Mutations in a minibinder directed at an Actinomadura DUF4242 protein

A tryptophan on a strand of the target, offering both an aromatic side chain and an accessible backbone, marked the site studied here. The target was a DUF4242 domain-containing protein from Actinomadura, possibly one domain of it, and the binder was a helical miniprotein of 94 residues. All structures and changes in binding were computed predictions, unconfirmed by measurement.

Target sequence: MPRYLVQRNFADGLFIPVDADGAKACLDVVEENAKHGVTWVHSYVSPDKSVSYCIYDGPSPAAIREAAQAANLPADQITEVSVLDPYFYH

Starting binder: SLDVRVANLEMQFTNQFYHLVNRNGISKSDAEELRRIFRARADEALEEFRRIVERDEEFGFSEDELRELIARLRVFFRAFLERLIERYEESHHQ

Co-folded model of the target and the binder:
Amino acid sequence: MPRYLVQRNFADGLFIPVDADGAKACLDVVEENAKHGVTWVHSYVSPDKSVSYCIYDGPSPAAIREAAQAANLPADQITEVSVLDPYFYH
Amino acid sequence: SLDVRVANLEMQFTNQFYHLVNRNGISKSDAEELRRIFRARADEALEEFRRIVERDEEFGFSEDELRELIARLRVFFRAFLERLIERYEESHHQ
Repeated sequence: MPRYLVQRNFADGLFIPVDADGAKACLDVVEENAKHGVTWVHSYVSPDKSVSYCIYDGPSPAAIREAAQAANLPADQITEVSVLDPYFYH
Repeated sequence: SLDVRVANLEMQFTNQFYHLVNRNGISKSDAEELRRIFRARADEALEEFRRIVERDEEFGFSEDELRELIARLRVFFRAFLERLIERYEESHHQ
């Protein structure tokens, strides 16, 4: 399954409340992505929350864009990536 | 809060489920059936987790005890999901 880095720009900043409603919103995004064969690995968020770098597994860049649109999230750049970590040679 | 922790665990387990489904190339229709099985087990376990935490609140459930309970729950669900996918694969190799 290909892996993608998705850059998202948030003009007013990313806000996910740390409460049950925020967790439910995240679950709804997970369920919506699954309809497009897209699964969330993890994300990095800038300190000012103006940009996120989200790692997803999915079948194509088109699927990533469709999932983002359905979830009402920006997808400003989509780049296919592969994993490199310190356990590569073990 | 307990509600936040339960909702977050639900999200984590659901995401893990779809990750395994995608990695194993399971069809959309088969994934819907597996999702029903996963949801039933997840709901039972999260309700039991809630009951354990609520029962002990008057005796002071420590942060270390809660952390350990959550860690055990995560291990249980990872193993449950892996076994669920394994049984699915076995049933499709007749």

The binder's first helix lay along a target helix spanning roughly Ala20 to Ala34 and reached the strand bearing that tryptophan, Trp40. Its second helix contributed a salt bridge. Each round was built on, and compared with, the best design so far, called the baseline.

Round 1. A7K replaced an alanine in the binder's first helix that rested against target Ala20. The A7K variant looked, in the prediction, like neither a better nor a worse binder than the baseline, and was not kept. The lysine lay against target Ala23 and Lys24 instead, apparently exchanging one modest contact for another.

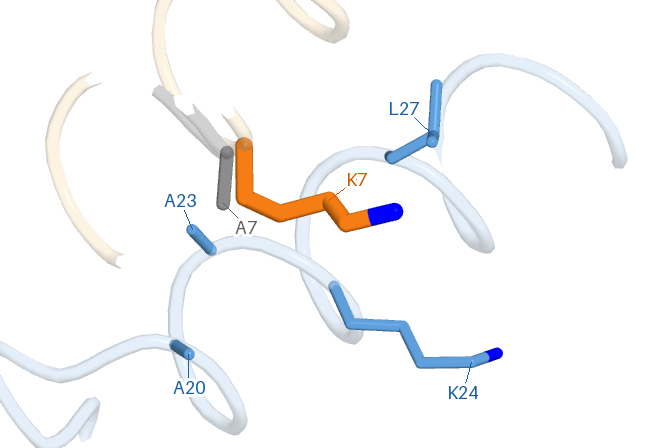
A7K near target Ala20, Ala23, Lys24 and Leu27, with the old side chain gray, the new one orange and target residues blue. Each close-up shows one of several predicted models, with close polar atoms joined by dashes; the text goes by what most predictions agree on, which may be fewer bonds.

Round 2. A7V put a branched hydrophobic side chain in place of the same alanine beside target Ala20. In this variant, predicted recognition of the target was about equal to that of the baseline, which stood. The valine touched target Ala23 instead. Together with the lysine, this suggested that position 7 had room for larger side chains but gained little from them.

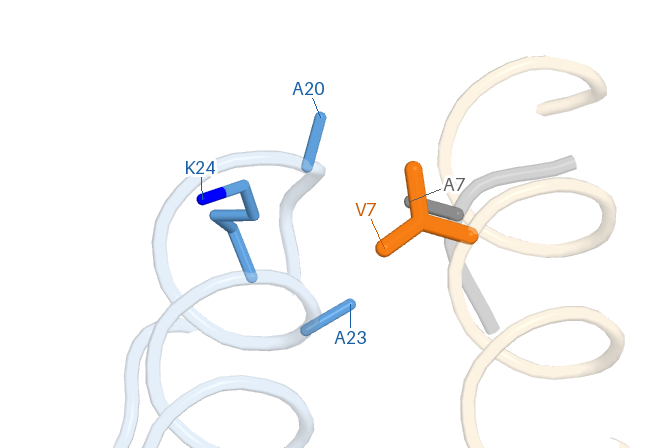
A7V with target Ala20, Ala23 and Lys24.

Round 3. N22I removed a binder asparagine that touched target Met1 and Thr39 and hydrogen-bonded to the backbone of Gly37. Computational scoring of N22I against the target placed it level with the baseline, and it was set aside. The isoleucine kept only a packing contact with Gly37, so the hydrogen bond seemed dispensable here.

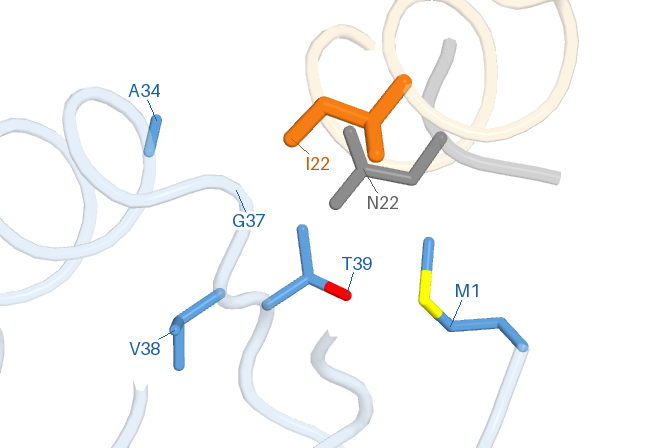
N22I with target Met1, Ala34, Gly37, Val38 and Thr39.

Round 4. A7L+N15D+Y18L altered three positions on the first helix. Binder Ala7 had touched target Ala20, Asn15 had touched Val30 and hydrogen-bonded to the Trp40 backbone, and Tyr18 had lain against Glu31 and Ala34, hydrogen-bonding to the glutamate. Following these mutations, the binder was predicted to bind far more weakly, and they were discarded. No reliable placement on the target emerged. Aspartate lacks asparagine's hydrogen-bond donor and leucine lacks tyrosine's hydroxyl, so two polar links may have failed, although no single mutation could be blamed.

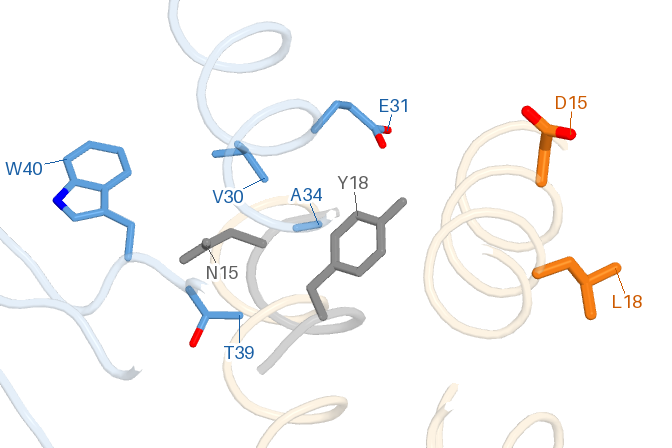
Y18L and N15D, laid onto the earlier design's pose, with target Val30, Glu31, Ala34, Thr39 and Trp40.

Round 5. D3L replaced an aspartate near the binder's N-terminus that only grazed target Ala20. The modelled variant looked like about as good a binder as the baseline, and was not adopted. The leucine settled against Ala20, while binder Asn22 lost its hydrogen bond to target Gly37. A small hydrophobic contact at the rim evidently brought no net benefit.

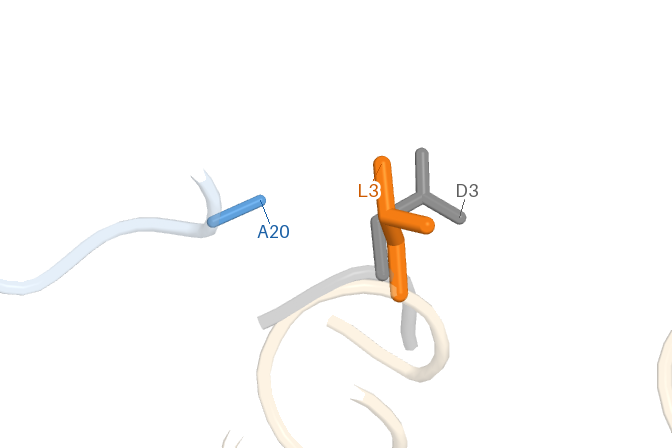
D3L beside target Ala20.

Round 6. M11Y+N15G+K28I changed binder Met11, which nestled among target Cys26, Leu27, Val30 and Trp40; Asn15, which met Val30 and the Trp40 backbone; and Lys28, on the second helix, which brushed target Lys35. Predicted recognition of the target was far poorer than in the baseline, which was retained. The variant had no dependable binding pose. A rigid tyrosine might crowd the methionine's niche, and glycine removes a hydrogen-bonding side chain while loosening a helix, but the three effects were not separated.

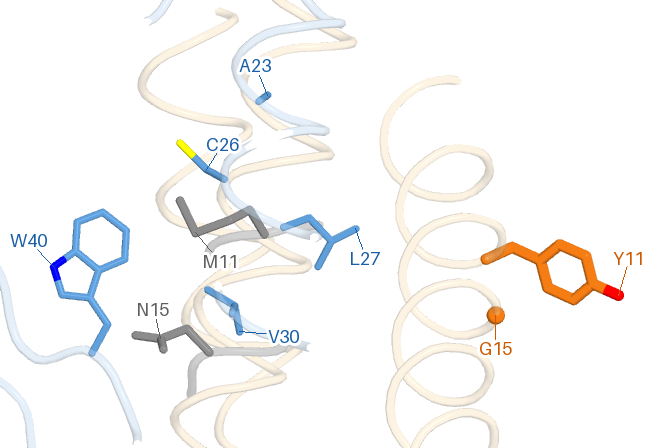
M11Y and N15G, laid onto the earlier design's pose, with target Ala23, Cys26, Leu27, Val30 and Trp40.

Round 7. R35Y replaced the arginine on the binder's second helix that formed a salt bridge with target Glu31. Computational scoring placed R35Y below the baseline, and it was dropped. Its position on the target was uncertain, so no new contacts could be assigned. Neutral tyrosine cannot pair with the glutamate's charge, which plausibly accounted for the loss.

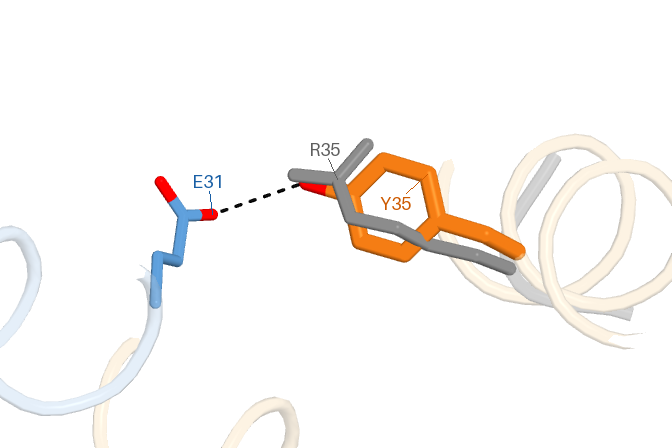
R35Y with target Glu31.

Round 8. M11V shortened the binder methionine lying among target Cys26, Leu27, Val30 and Trp40. Following M11V, the binder was expected to bind about as strongly as before, and the baseline stayed. The valine reached only Cys26 and Leu27. Binder Asn15 also left target Val30, while Asn22 gained contact with Gly37. Partial coverage of this patch by an aliphatic side chain appeared sufficient.

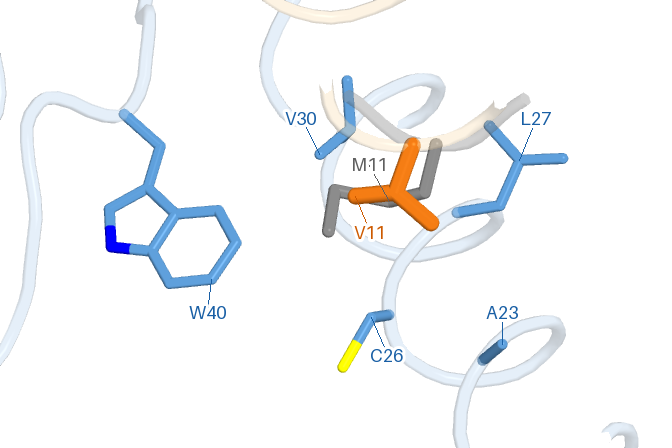
M11V with target Ala23, Cys26, Leu27, Val30 and Trp40.

Round 9. D3A+N8L+Y18T changed binder Asp3 and Asn8, which skimmed target Ala20 and Ala23 respectively, and Tyr18, which engaged Glu31 and Ala34. The variant looked, by computation, like a far worse binder than the baseline, and was rejected. It could not be placed with confidence. Threonine is probably too short to reproduce the tyrosine's packing and its hydrogen bond to Glu31, though the other mutations may have contributed.

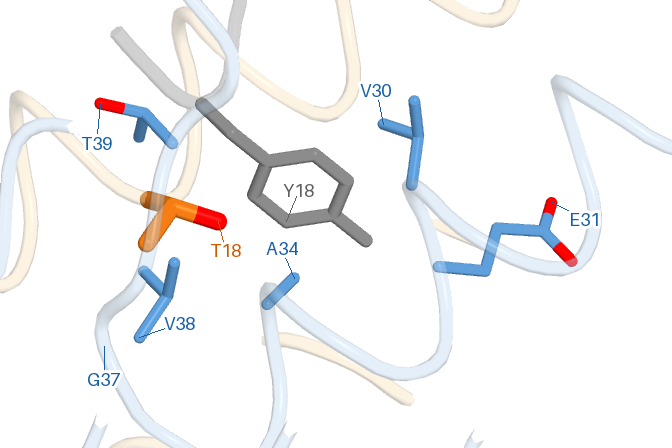
Y18T with target Val30, Glu31, Ala34, Gly37, Val38 and Thr39.

Round 10. N22Q lengthened by one methylene the binder amide that touched target Met1 and Thr39 and bonded to the Gly37 backbone. Modelled recognition of the target matched that of the baseline, so the asparagine remained. The glutamine preserved those contacts and added a hydrogen bond to Thr39. As with isoleucine, hydrogen bonding here seemed to matter little by itself, perhaps because water competes for the same groups.

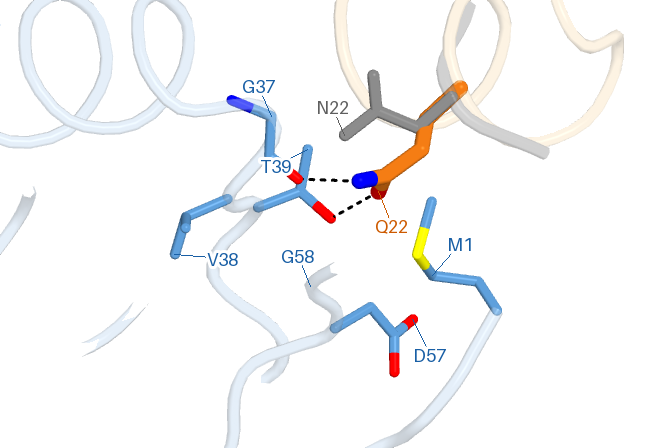
N22Q with target Met1, Gly37, Val38, Thr39, Asp57 and Gly58.

Round 11. E10Q neutralized a binder glutamate that leaned on target Leu27. Computational scoring put E10Q level with the baseline, and it was not carried forward. The glutamine made only glancing contact with Leu27, suggesting that neither the charge nor close packing at this position was important.

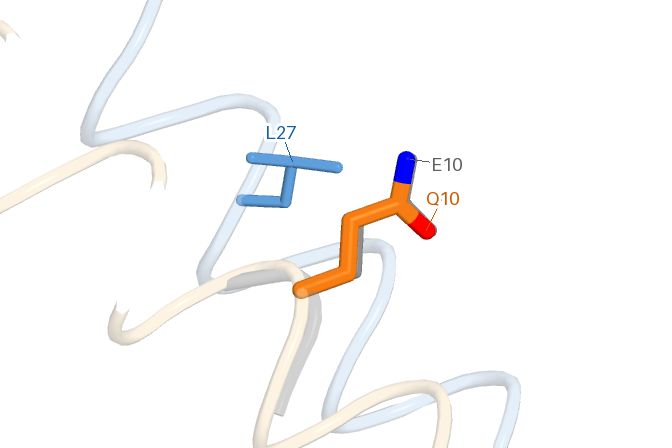
E10Q beside target Leu27.

Round 12. V4A trimmed a valine in the binder's first turn that rested on target Asp19. Following V4A, the binder was predicted to bind more strongly, and the variant became the baseline. The alanine still touched Asp19, so the contacts did not explain the gain. Alanine's greater helix propensity, or less hydrophobic bulk beside a charged residue, may have helped.

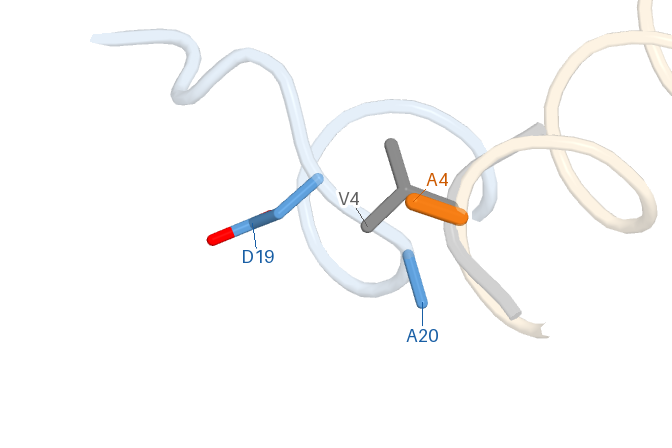
V4A with target Asp19 and Ala20.

Round 13. N8F introduced an aromatic ring where binder Asn8 had scarcely reached target Ala23. The N8F variant looked, in the model, like a better binder than the baseline, and took its place, with V4A retained. The phenylalanine spread over target Val18, Asp19 and Ala23, where a loop enters the helix. The ring probably buried nonpolar surface that the small amide had left open.

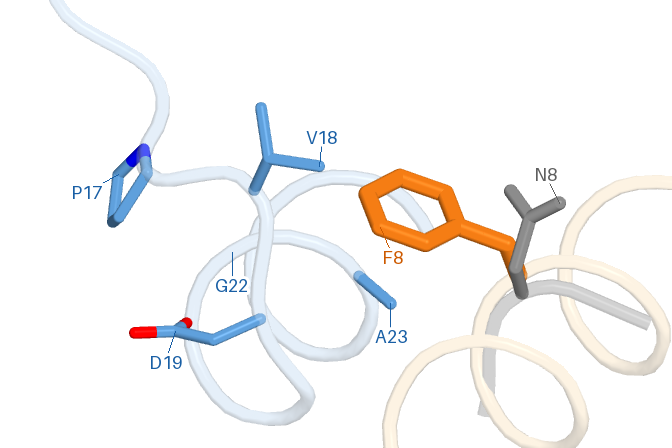
N8F with target Pro17, Val18, Asp19, Gly22 and Ala23.

Round 14. K28L replaced a lysine on the binder's second helix that had no persistent target contact in this baseline. Predicted recognition of the target was far poorer, and the lysine was kept. The leucine made no lasting contact either, but the interface shifted. Binder Ala7, Glu10 and Tyr18 lost target Ala20, Leu27 and Val30 respectively, and binder Arg23 approached the like-charged target Arg3. New contacts from binder Phe8 to target Gly22 and binder Arg87 to target Glu31 did not compensate. The effect was presumably indirect, and its cause remained unclear.

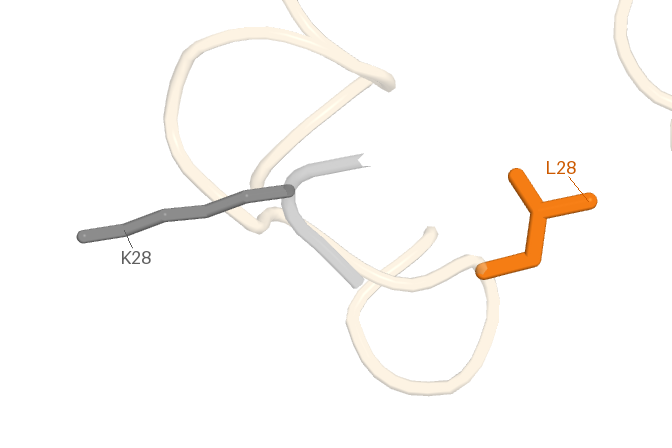
K28L, with the old binder laid onto the new pose and no target residue near enough to draw.

Round 15. A7G removed the binder methyl group that touched target Ala20. Computational scoring placed A7G far below the baseline, which was unchanged. The glycine only brushed target Ala23. Binder Glu10 and Tyr18 lost target Leu27 and Val30, and the Arg35 salt bridge broke, although binder Phe8, Thr14 and Asn15 gained target Gly22, Val30 and Trp40 respectively. In this background, glycine's flexibility may have let the helix settle less favorably.

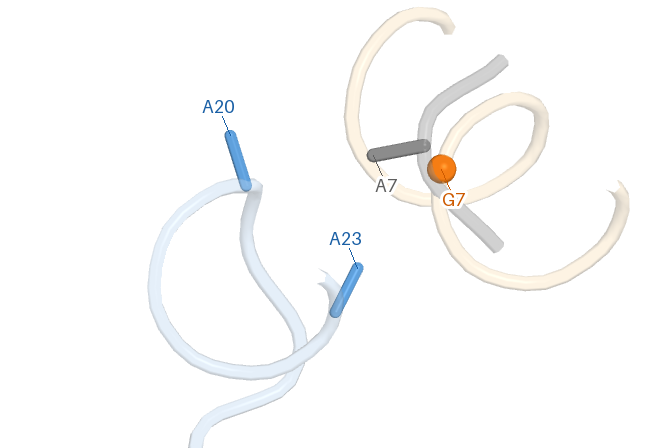
A7G with target Ala20 and Ala23.

Round 16. A7G+K28L+R39K altered binder Ala7, beside target Ala20, along with Lys28 and Arg39, second-helix residues without stable target contacts. Following these mutations, binding was predicted to be far weaker, and none was adopted. Gly7 skimmed target Ala23, and the other two positions stayed uninvolved. Binder Tyr18 lost its packing with target Val30 and Glu31, and His19 its hydrogen bond to Thr39, while binder Arg87 paired with Glu31. A7G and K28L had each been unfavorable alone, so little could be inferred about R39K.

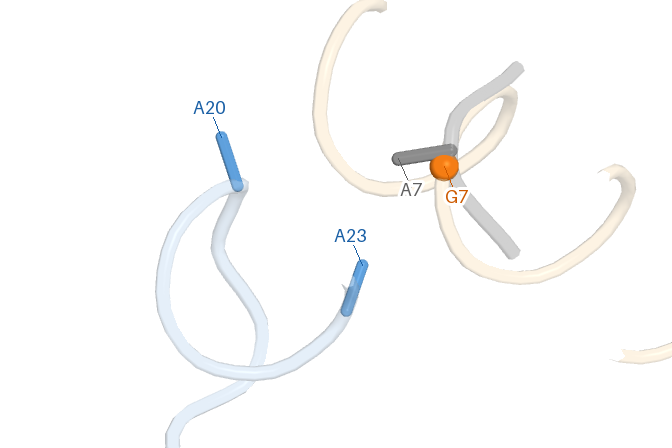
The A7G mutation of this variant with target Ala20 and Ala23.

Round 17. A7G+H19R+N22Q changed three first-helix residues. Binder Ala7 had touched target Ala20, His19 had lain against Thr39 and Val41 and hydrogen-bonded to Thr39 and the Trp40 backbone, and Asn22 had met Met1 and the Gly37 backbone. The variant looked like a better binder than the baseline in the prediction, and all three mutations were carried forward. Arg19 kept the Thr39 contacts, gave up Trp40 and Val41, and formed a salt bridge with target Asp57 despite nearby target Arg3. Gln22 hydrogen-bonded to Gly37 and Thr39, Gly7 grazed Ala23, and binder Phe8 gained target Gly22. The salt bridge may have helped offset the glycine, but H19R was never tested alone, so the gain belonged to the combination.

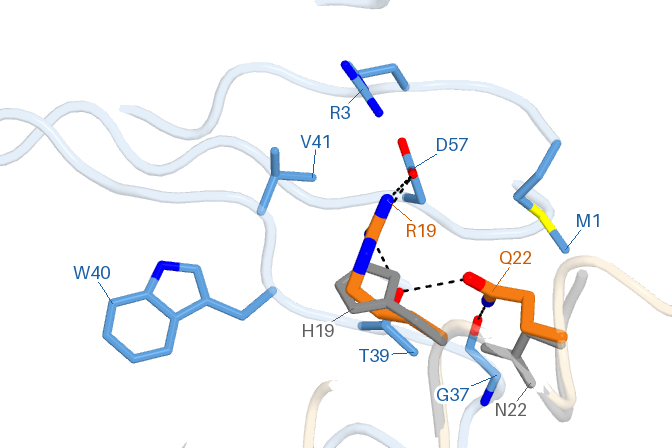
H19R and N22Q with target Met1, Arg3, Gly37, Thr39, Trp40, Val41 and Asp57.

Round 18. T14M+Y18M+Q22L replaced three polar binder residues with hydrophobic ones. Thr14 had touched target Leu27, Tyr18 had covered Val30, Glu31 and Ala34 and hydrogen-bonded to Glu31, and Gln22 had engaged Met1, Gly37 and Thr39. Predicted recognition of the target was far poorer than in the baseline, which stood. Met14 still touched Leu27, but Met18 reached only Ala34 and Leu22 only Gly37, while binder Arg39 gained a salt bridge with Glu31. Since isoleucine had earlier been tolerated at position 22, losing the tyrosine was a likely, though unisolated, cause.

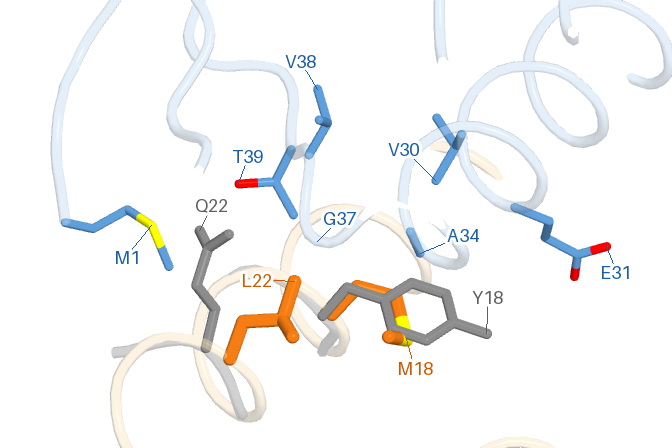
Q22L and Y18M with target Met1, Val30, Glu31, Ala34, Gly37, Val38 and Thr39.

The best design came from round 17 and carried V4A+A7G+N8F+H19R+N22Q. It was predicted to bind far better than the starting design, with a confidently modelled interface.

Final binder: SLDARVGFLEMQFTNQFYRLVQRNGISKSDAEELRRIFRARADEALEEFRRIVERDEEFGFSEDELRELIARLRVFFRAFLERLIERYEESHHQ

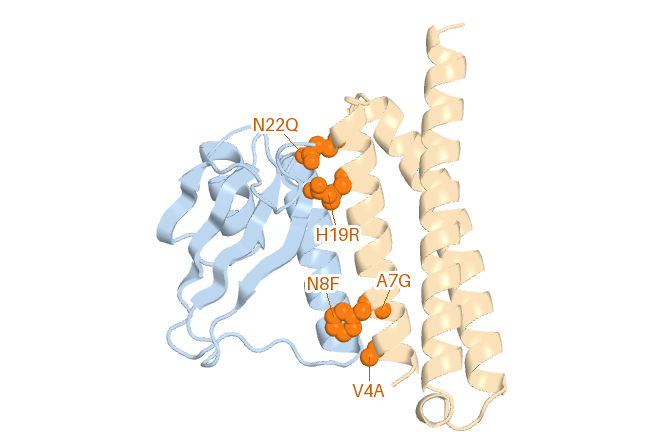
The whole final complex, with the target pale blue, the binder pale orange and side chains differing from the start as orange spheres.

For this target, the predictions favored a binder helix that was nonpolar along the target helix and polar toward the strand. They preferred a small alanine at binder position 4, beside target Asp19, and an aromatic ring at position 8, over Val18, Gly22 and Ala23. Methionine or valine served at position 11, against target Cys26 and Leu27. Target Glu31 was well matched by binder Tyr18 and Arg35, and the Trp40 backbone by binder Asn15. Binder Arg19, paired with target Asp57, was favored in combination with Gln22 and Gly7, whereas single substitutions at binder positions 3, 10 and 22 made little difference.

The predictions argued against trading binder Arg35 for tyrosine, placing leucine at position 28 and introducing glycine at position 7 on its own. They also favored leaving binder Asn15 and Tyr18 intact, since every variant that replaced either fared far worse, although always with other mutations present.